Target, a SnoaL-like domain-containing protein from Actinomycetota: MSRFADLPPAAQRARMESTIRTYFDGCNEADVAKMAAQFTPDAVHYFPPGLEGPWAGNTTIAENWRRLVLTIGSAWSIERLVVEPETFQAVIEWTHWKTRPGGYLRGDEWYRFDPDTGLITEIRAFYASASDGRSEVTLQGYDYAAGGHHMEPPVKRPHPDAEYAATEH

Starting minibinder: MKKFKLKNLSEESIEKLSDKIKDEIDELSDEELIAKLALYSFGGGGFPEPTEEFIEDVKKNPEIYDFYRQLLDYIKSEEFKKLRK

Predicted structure:
Amino acid sequence: MSRFADLPPAAQRARMESTIRTYFDGCNEADVAKMAAQFTPDAVHYFPPGLEGPWAGNTTIAENWRRLVLTIGSAWSIERLVVEPETFQAVIEWTHWKTRPGGYLRGDEWYRFDPDTGLITEIRAFYASASDGRSEVTLQGYDYAAGGHHMEPPVKRPHPDAEYAATEH
Amino acid sequence: MKKFKLKNLSEESIEKLSDKIKDEIDELSDEELIAKLALYSFGGGGFPEPTEEFIEDVKKNPEIYDFYRQLLDYIKSEEFKKLRK
């Protein structure tokens, strides 16, 4: 099979979008193998200043997201997705729902893709606002409902014991 | 069977988590501290204090409990304290 960079732009675009959406499906399913398969082995996920990160390695990224699902009931929605095949990049707006303690974060993140494999090599995440002890991280004054954003998490989280069998649900 | 490893947290992340609980480490039970670490490990916004329900949920999840128990034990260790110089 030829390099990802040698595919037609329409195929590159479809693959990049599918890779991102499959990654988010993996996150919401707490499926480590599904998440890790979307990244190169040495991929890095960067975060705003905070308590964790950067996360280096596809397995580390995936295992840390599973940990968050299991601990705080994390769920994610994609609000917007823009793909730029010519530079092997994409940008999304996301929401990270912390369904057990409550609260959520709005933000965006930039993706870089490997021209050879089409896998994610880098994510740089940006929060909509600074953390200041509030339960919600949002743009000041923006009407998220009117903007067509999700106003509730895409999945309900059952009792923690049930989440150990997430691949069956 | 163990899905989470302490090595998946950077030393910097562990230092920040330690700072979050340092004023309570001698006042709260280990179970309360473990639950606080679980709430704060990825804090991109304010987290409320852990409820008794959340503390019990963490205890019922051995993968998560073991991970944060190891983290707490490391934060309390002389090895970690020496690295904080």

Every structure described here, and every effect on binding, comes from computation rather than experiment.

## Variant 1: F42M

Q: Is predicted binding gained or reduced with F42M?

A: Gained, so this variant becomes the parent sequence. In the loop after binder helix 2, F42 lies against target F47, E52, W65, L68 and H96. Methionine keeps F47, E52 and L68, and trades the other two for L51 and W55. A flexible hydrophobic chain may fit this largely aromatic pocket better than a rigid ring.

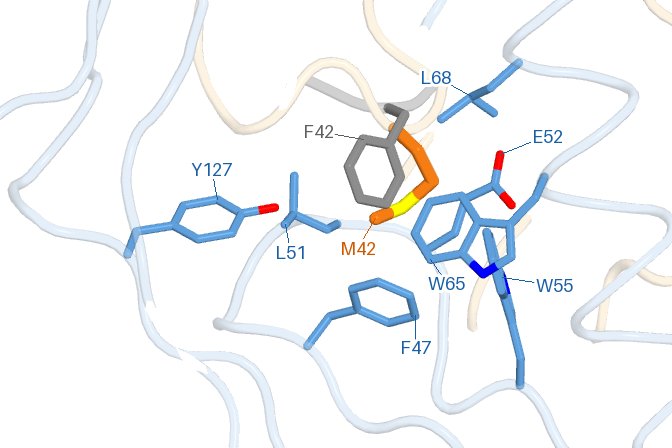
F42M near target F47, L51, E52, W55, W65 and L68, with the old side chain gray, the new one orange and target residues blue. Only one of the repeated predictions is pictured each time, with dashes for its possible hydrogen bonds; a bond that most other predictions lack is treated as absent in the text.

## Variant 2: N8H/G44Y/Y68I

Q: Evaluate the effect of N8H/G44Y/Y68I on the binder's predicted affinity for the target.

A: Predicted affinity decreases sharply, and the parent sequence stays. In the parent, loop residue N8 hydrogen-bonds to target T60 and E63, G44 grazes the target, and Y68 in helix 4 hydrogen-bonds to target R67. Isoleucine cannot make that last bond, but the variant cannot be placed reliably on the target, so the cause remains open.

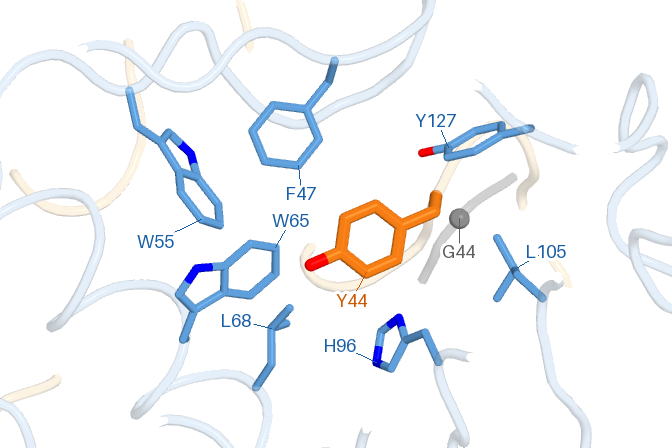
G44Y with target F47, W55, W65, L68, H96, L105 and Y127.

## Variant 3: A38V/K60E/F67S

Q: Is my colleague right that A38V/K60E/F67S is predicted to bind more poorly than the parent sequence?

A: Yes, the prediction is much poorer, and the variant is dropped. V38 in helix 2 gains packing against target I72, but the binder shifts. K60E puts an acid where lysine only brushed target D161, and F67S removes a helix 4 ring that rested on target R67. That lost ring is a plausible cause, though it is not tested alone.

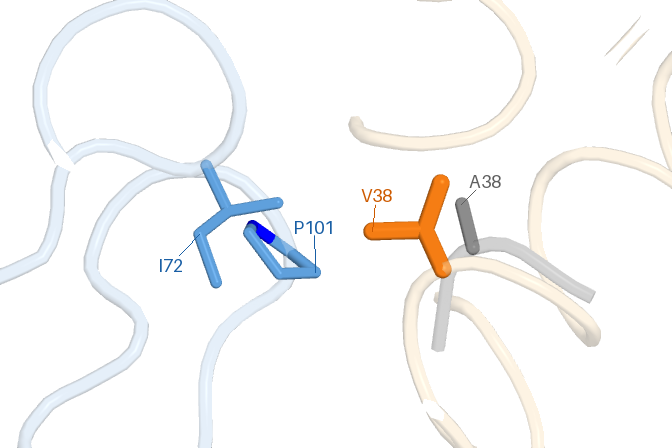
A38V beside target I72 and P101, with the old binder laid onto the new pose.

## Variant 4: G44D

Q: Is the G44D variant predicted to bind the target more tightly than the parent sequence?

A: No; modelled binding is weaker, so glycine stays. Loop residue G44 lies loosely near target L51, K98, L105 and Y127. Aspartate only skims target S131 and G133, forming no salt bridge with K98. An unpaired charge beside a partly hydrophobic surface may be the cost.

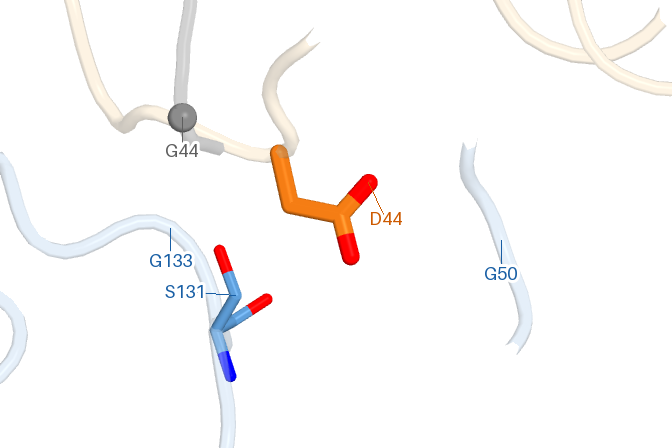
G44D near target G50, S131 and G133, with the old binder laid onto the new pose.

## Variant 5: G43Y

Q: What is the expected binding outcome of G43Y?

A: Probably greatly diminished binding, and the replacement is discarded. Binder G43 makes a backbone hydrogen bond to target K98. Tyrosine packs against K98 instead, while binder L9, S13 and L17 lose their hold on target E52. The loop may need glycine's small size or backbone freedom to seat properly.

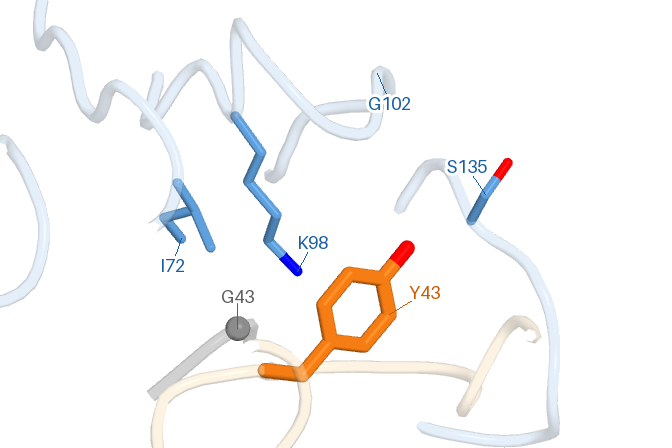
G43Y with target I72, K98, G102 and S135.

## Variant 6: K16W

Q: Does K16W raise or reduce predicted binding?

A: It reduces it, leaving the parent sequence in place. K16, on binder helix 1, lies against target L51 and hydrogen-bonds to the G53 backbone. Tryptophan packs and hydrogen-bonds at target G50 instead, the binder shifts, and its L17 leaves target E52. The bulky ring may be hard to accommodate against this target loop.

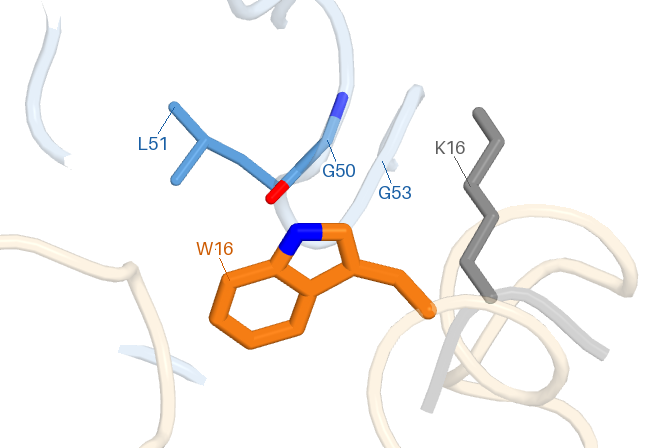
K16W beside target G50, L51 and G53.

## Variant 7: L39M/Y68L

Q: How does L39M/Y68L affect computed affinity for the target?

A: Computed affinity falls steeply, and neither replacement is kept. M39, in binder helix 2, preserves leucine's packing on target P101 and adds a backbone hydrogen bond to K98. L68 loses both the hydrogen bond and the packing that tyrosine made with target R67. This points to Y68L as the likelier culprit without isolating it.

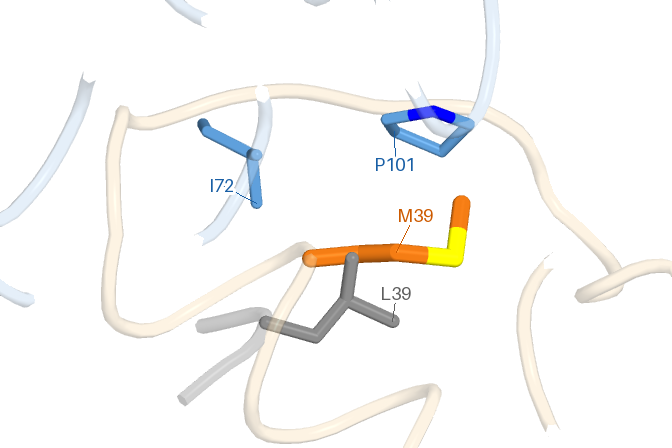
L39M with target I72 and P101.

## Variant 8: K16N/S41N/N61I

Q: My colleague expects K16N/S41N/N61I to bind more poorly than the parent sequence. Does the prediction agree?

A: Yes, by a wide margin, so the parent sequence stands. Binder loop residue S41 hydrogen-bonds to both target E52 and R67, whereas asparagine bonds to the G50 backbone. N16 gives up lysine's contacts with target L51 and G53. I61 packs on target T71 and Y164 but loses asparagine's hydrogen bond to Y164. The binder shifts, perhaps because several polar anchors go at once.

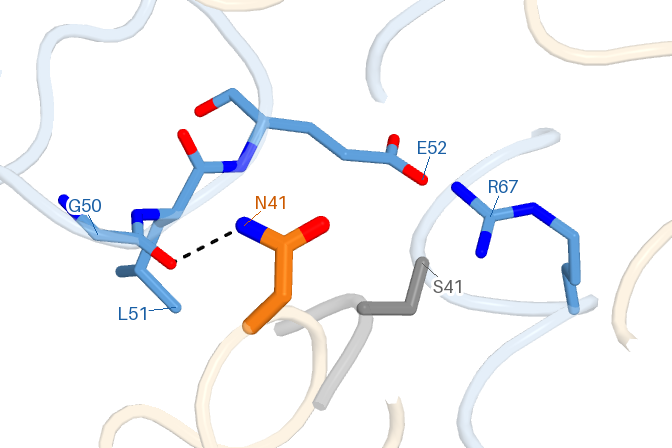
S41N among target G50, L51, E52 and R67.

## Variant 9: G44W/E63Q

Q: Does G44W/E63Q bind more tightly than the parent sequence in the model?

A: No, predicted binding is essentially unchanged, and the variant is not adopted. W44 gains packing against target Y127, while Q63 in binder helix 4 gives up glutamate's salt bridge with target R66. The two effects may cancel, or both may be small. Position 44 can apparently hold a large ring, so bulk there is an unconvincing explanation for variant 2.

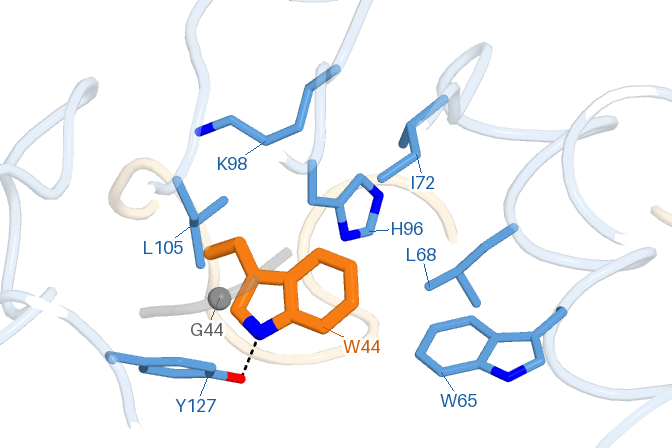
G44W with target W65, L68, I72, H96, K98, L105 and Y127.

## Variant 10: E63D/F67D

Q: What binding outcome is expected from E63D/F67D?

A: Probably much weaker binding, and the pair is rejected. Both positions are in binder helix 4. The shorter D63 loses the salt bridge to target R66, D67 hardly reaches the target R67 on which phenylalanine rested, and the binder shifts. Since variant 9 tolerates losing that salt bridge, the missing ring is the stronger suspect. Acids facing arginines do not guarantee pairing.

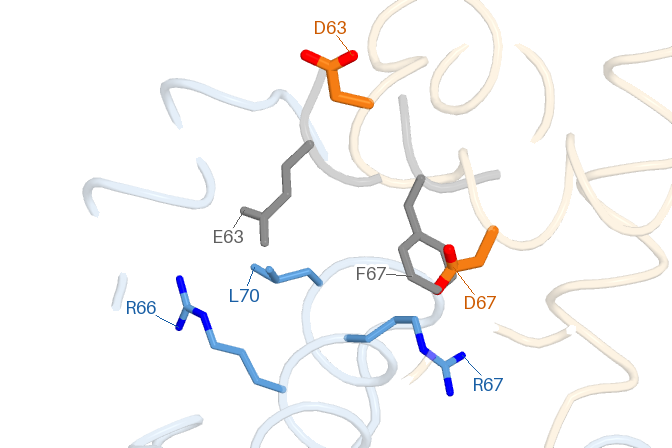
E63D/F67D opposite target R66, R67 and L70.

## Variant 11: N8L/F47E/I64V

Q: Is modelled binding gained or reduced with N8L/F47E/I64V?

A: Gained, and all three replacements enter the parent sequence. L8 exchanges asparagine's side-chain hydrogen bonds for packing on target T60 and E63, keeping the backbone bond to N64. In the binder's central loop, E47 gives up phenylalanine's packing on target K98 and P101. V64 in helix 4 covers target L70 and T71 as isoleucine did. Binder F4 also settles onto target R66, R67 and L70. Extra nonpolar packing may help, but no single replacement can be credited.

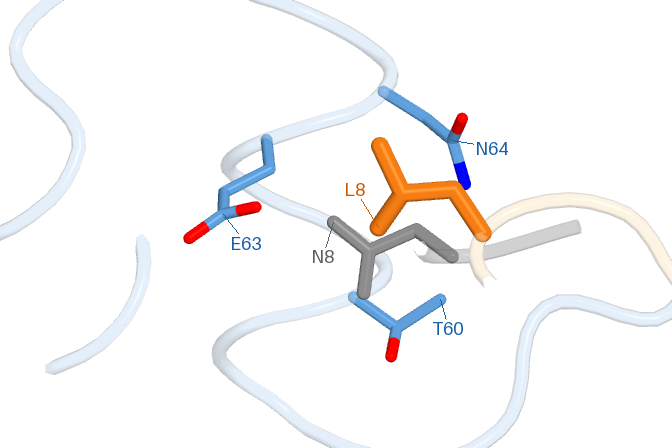
N8L against target T60, E63 and N64.

## Variant 12: L8N/G45N

Q: Evaluate the effect of L8N/G45N on predicted affinity.

A: Predicted affinity drops markedly, so the parent sequence is retained. N8 recovers its hydrogen bonds to target T60 and E63, while N45 scarcely meets the target, much like the glycine before it. The binder shifts, and its G43 loses a backbone hydrogen bond to target S131. Leucine may suit position 8 better, or the loop may need glycine at 45; this variant cannot separate the two.

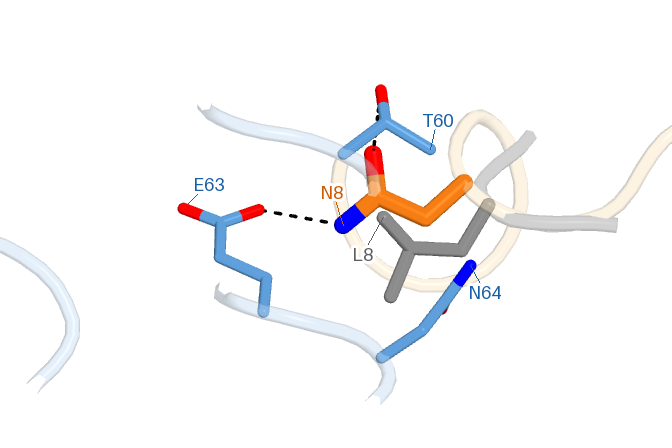
L8N against target T60, E63 and N64.

## Variant 13: K16N/L17Y

Q: Is it true, as my colleague thinks, that K16N/L17Y has poorer predicted binding than the parent sequence?

A: No, it is predicted to bind more strongly and becomes the parent sequence. On binder helix 1, N16 keeps lysine's packing on target G50 and adds a hydrogen bond to its backbone. Where L17 only grazed target E52, tyrosine hydrogen-bonds to it and packs on L51. Binder S10 and S13 also gain bonds to this loop's backbone. Tyrosine's ring and hydroxyl seem well matched to neighbouring hydrophobic and acidic residues, although N16 may contribute too.

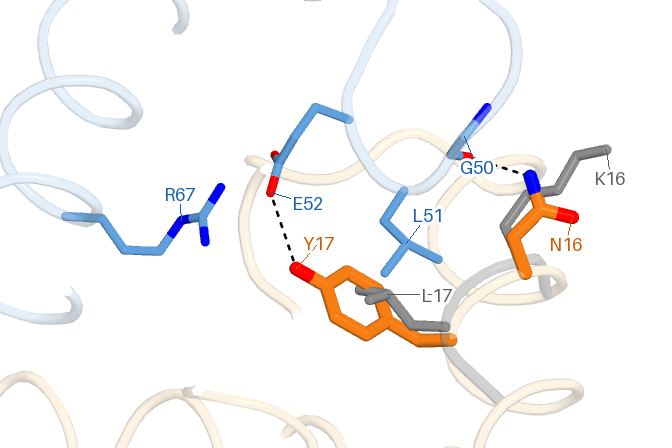
K16N/L17Y with target G50, L51, E52 and R67.

## Variant 14: K2L/L9V/E47L

Q: Is K2L/L9V/E47L predicted to bind the target more tightly than the parent sequence?

A: No; computed binding is far weaker, and nothing is carried forward. K2L removes a positive charge near target R66 but makes no lasting contact. V9, like leucine, only brushes target E52, N64 and R67. In the current parent, binder E47 forms a salt bridge with target K98, which leucine cannot make. Losing it may outweigh any relief of repulsion.

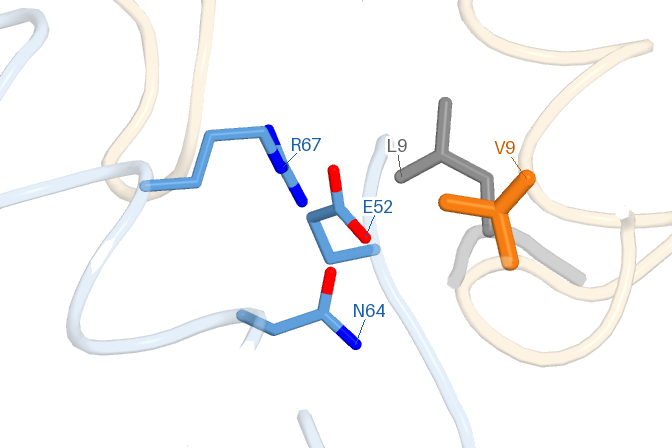
L9V near target E52, N64 and R67.

## Variant 15: F4Y/L9F/E47Q

Q: What is the expected binding outcome of F4Y/L9F/E47Q?

A: Probably diminished binding, so the parent sequence remains. In the binder's opening loop, F9 packs on target E52 and R67 more closely than leucine, but Y4 loses phenylalanine's contacts with R66, R67 and L70. Neutral Q47 forfeits the salt bridge to target K98. Either loss could matter, and the second echoes variant 14.

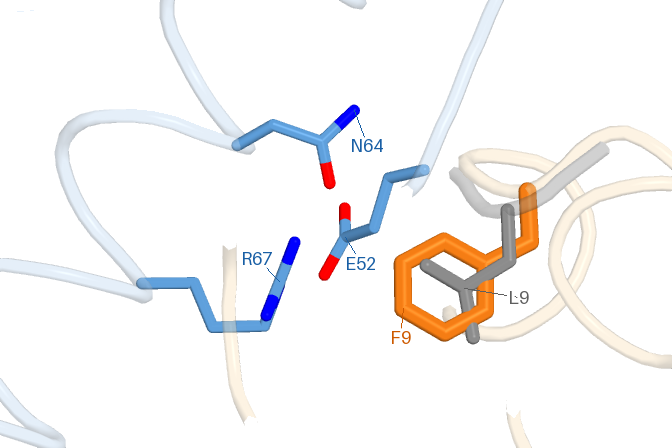
L9F near target E52, N64 and R67.

## Variant 16: K20S/K60R

Q: Is predicted binding gained or reduced with K20S/K60R?

A: Neither; it is about the same, and the parent sequence is kept. S20 in helix 1 loses lysine's packing on target L51. R60 in helix 3 hydrogen-bonds to target H159, where lysine merely skirted D161. These contacts may be minor or may offset each other.

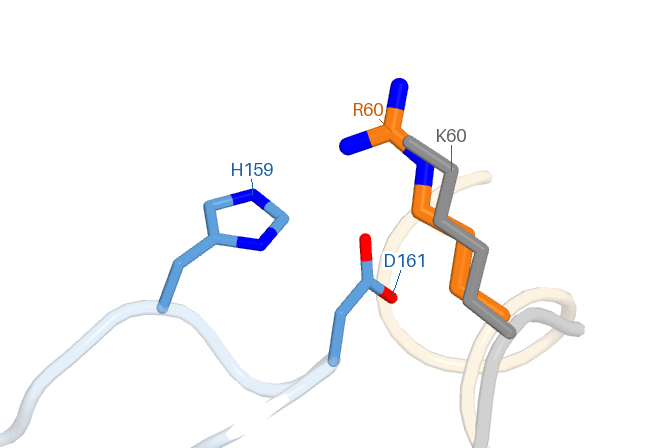
K60R with target H159 and D161.

## Variant 17: V64Q/F67W

Q: Evaluate the effect of V64Q/F67W on modelled affinity.

A: Modelled affinity decreases greatly, and the variant is set aside. Polar Q64 loses valine's close packing on target L70 and T71. W67 still rests on target R67, as phenylalanine did, but nearby binder E63 loses its salt bridge with R66. Glutamine may suit the nonpolar patch poorly, or the larger ring may disturb the seating of helix 4.

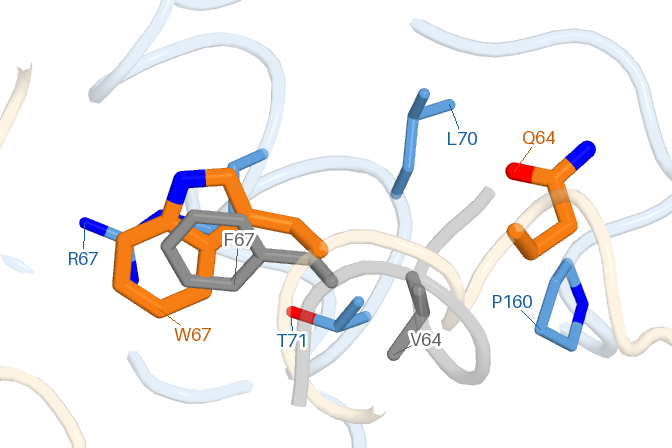
V64Q/F67W facing target R67, L70, T71 and P160.

## The final design

The best design overall is variant 13, which carries N8L/K16N/L17Y/F42M/F47E/I64V. It is predicted to bind far better than the starting minibinder, with a confidently modelled interface.

Final sequence: MKKFKLKLLSEESIENYSDKIKDEIDELSDEELIAKLALYSMGGGGEPEPTEEFIEDVKKNPEVYDFYRQLLDYIKSEEFKKLRK

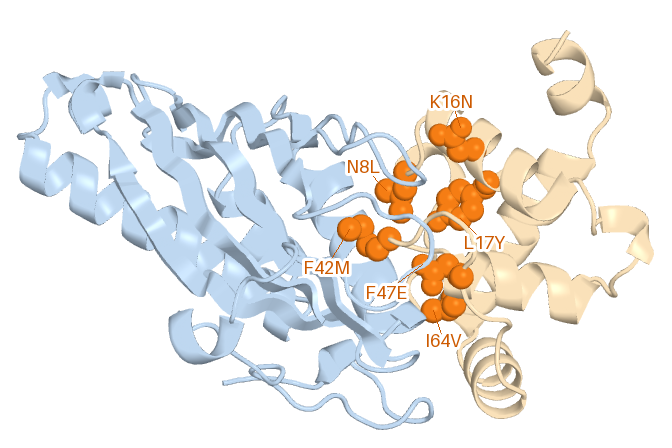
The final complex, with the target pale blue, the binder pale orange and side chains that differ from the start shown as orange spheres.

## What this target wants

The predictions favor methionine over phenylalanine at binder position 42, reaching target F47, L68, H96 and Y127. This is the only gain traced to a single replacement; the other gains come from combinations.

Along the target's G50–G53 loop, they favor small polar side chains that hydrogen-bond to the backbone (binder S10, S13 and N16), with binder Y17 engaging target L51 and E52. On the target helix spanning T60 to T71, they favor nonpolar packing from binder F4, L8 and a branched residue at 64, with binder F67 and Y68 against target R67. An acid at binder position 47 appears to suit target K98.

The predictions argue against tyrosine at binder position 43, aspartate at 44 and tryptophan at 16, each tested alone. Every variant that replaces binder F67 or Y68 also has much weaker predicted binding, though always alongside other changes. Keeping those rings and the glycines at 43 to 45 is the cautious choice.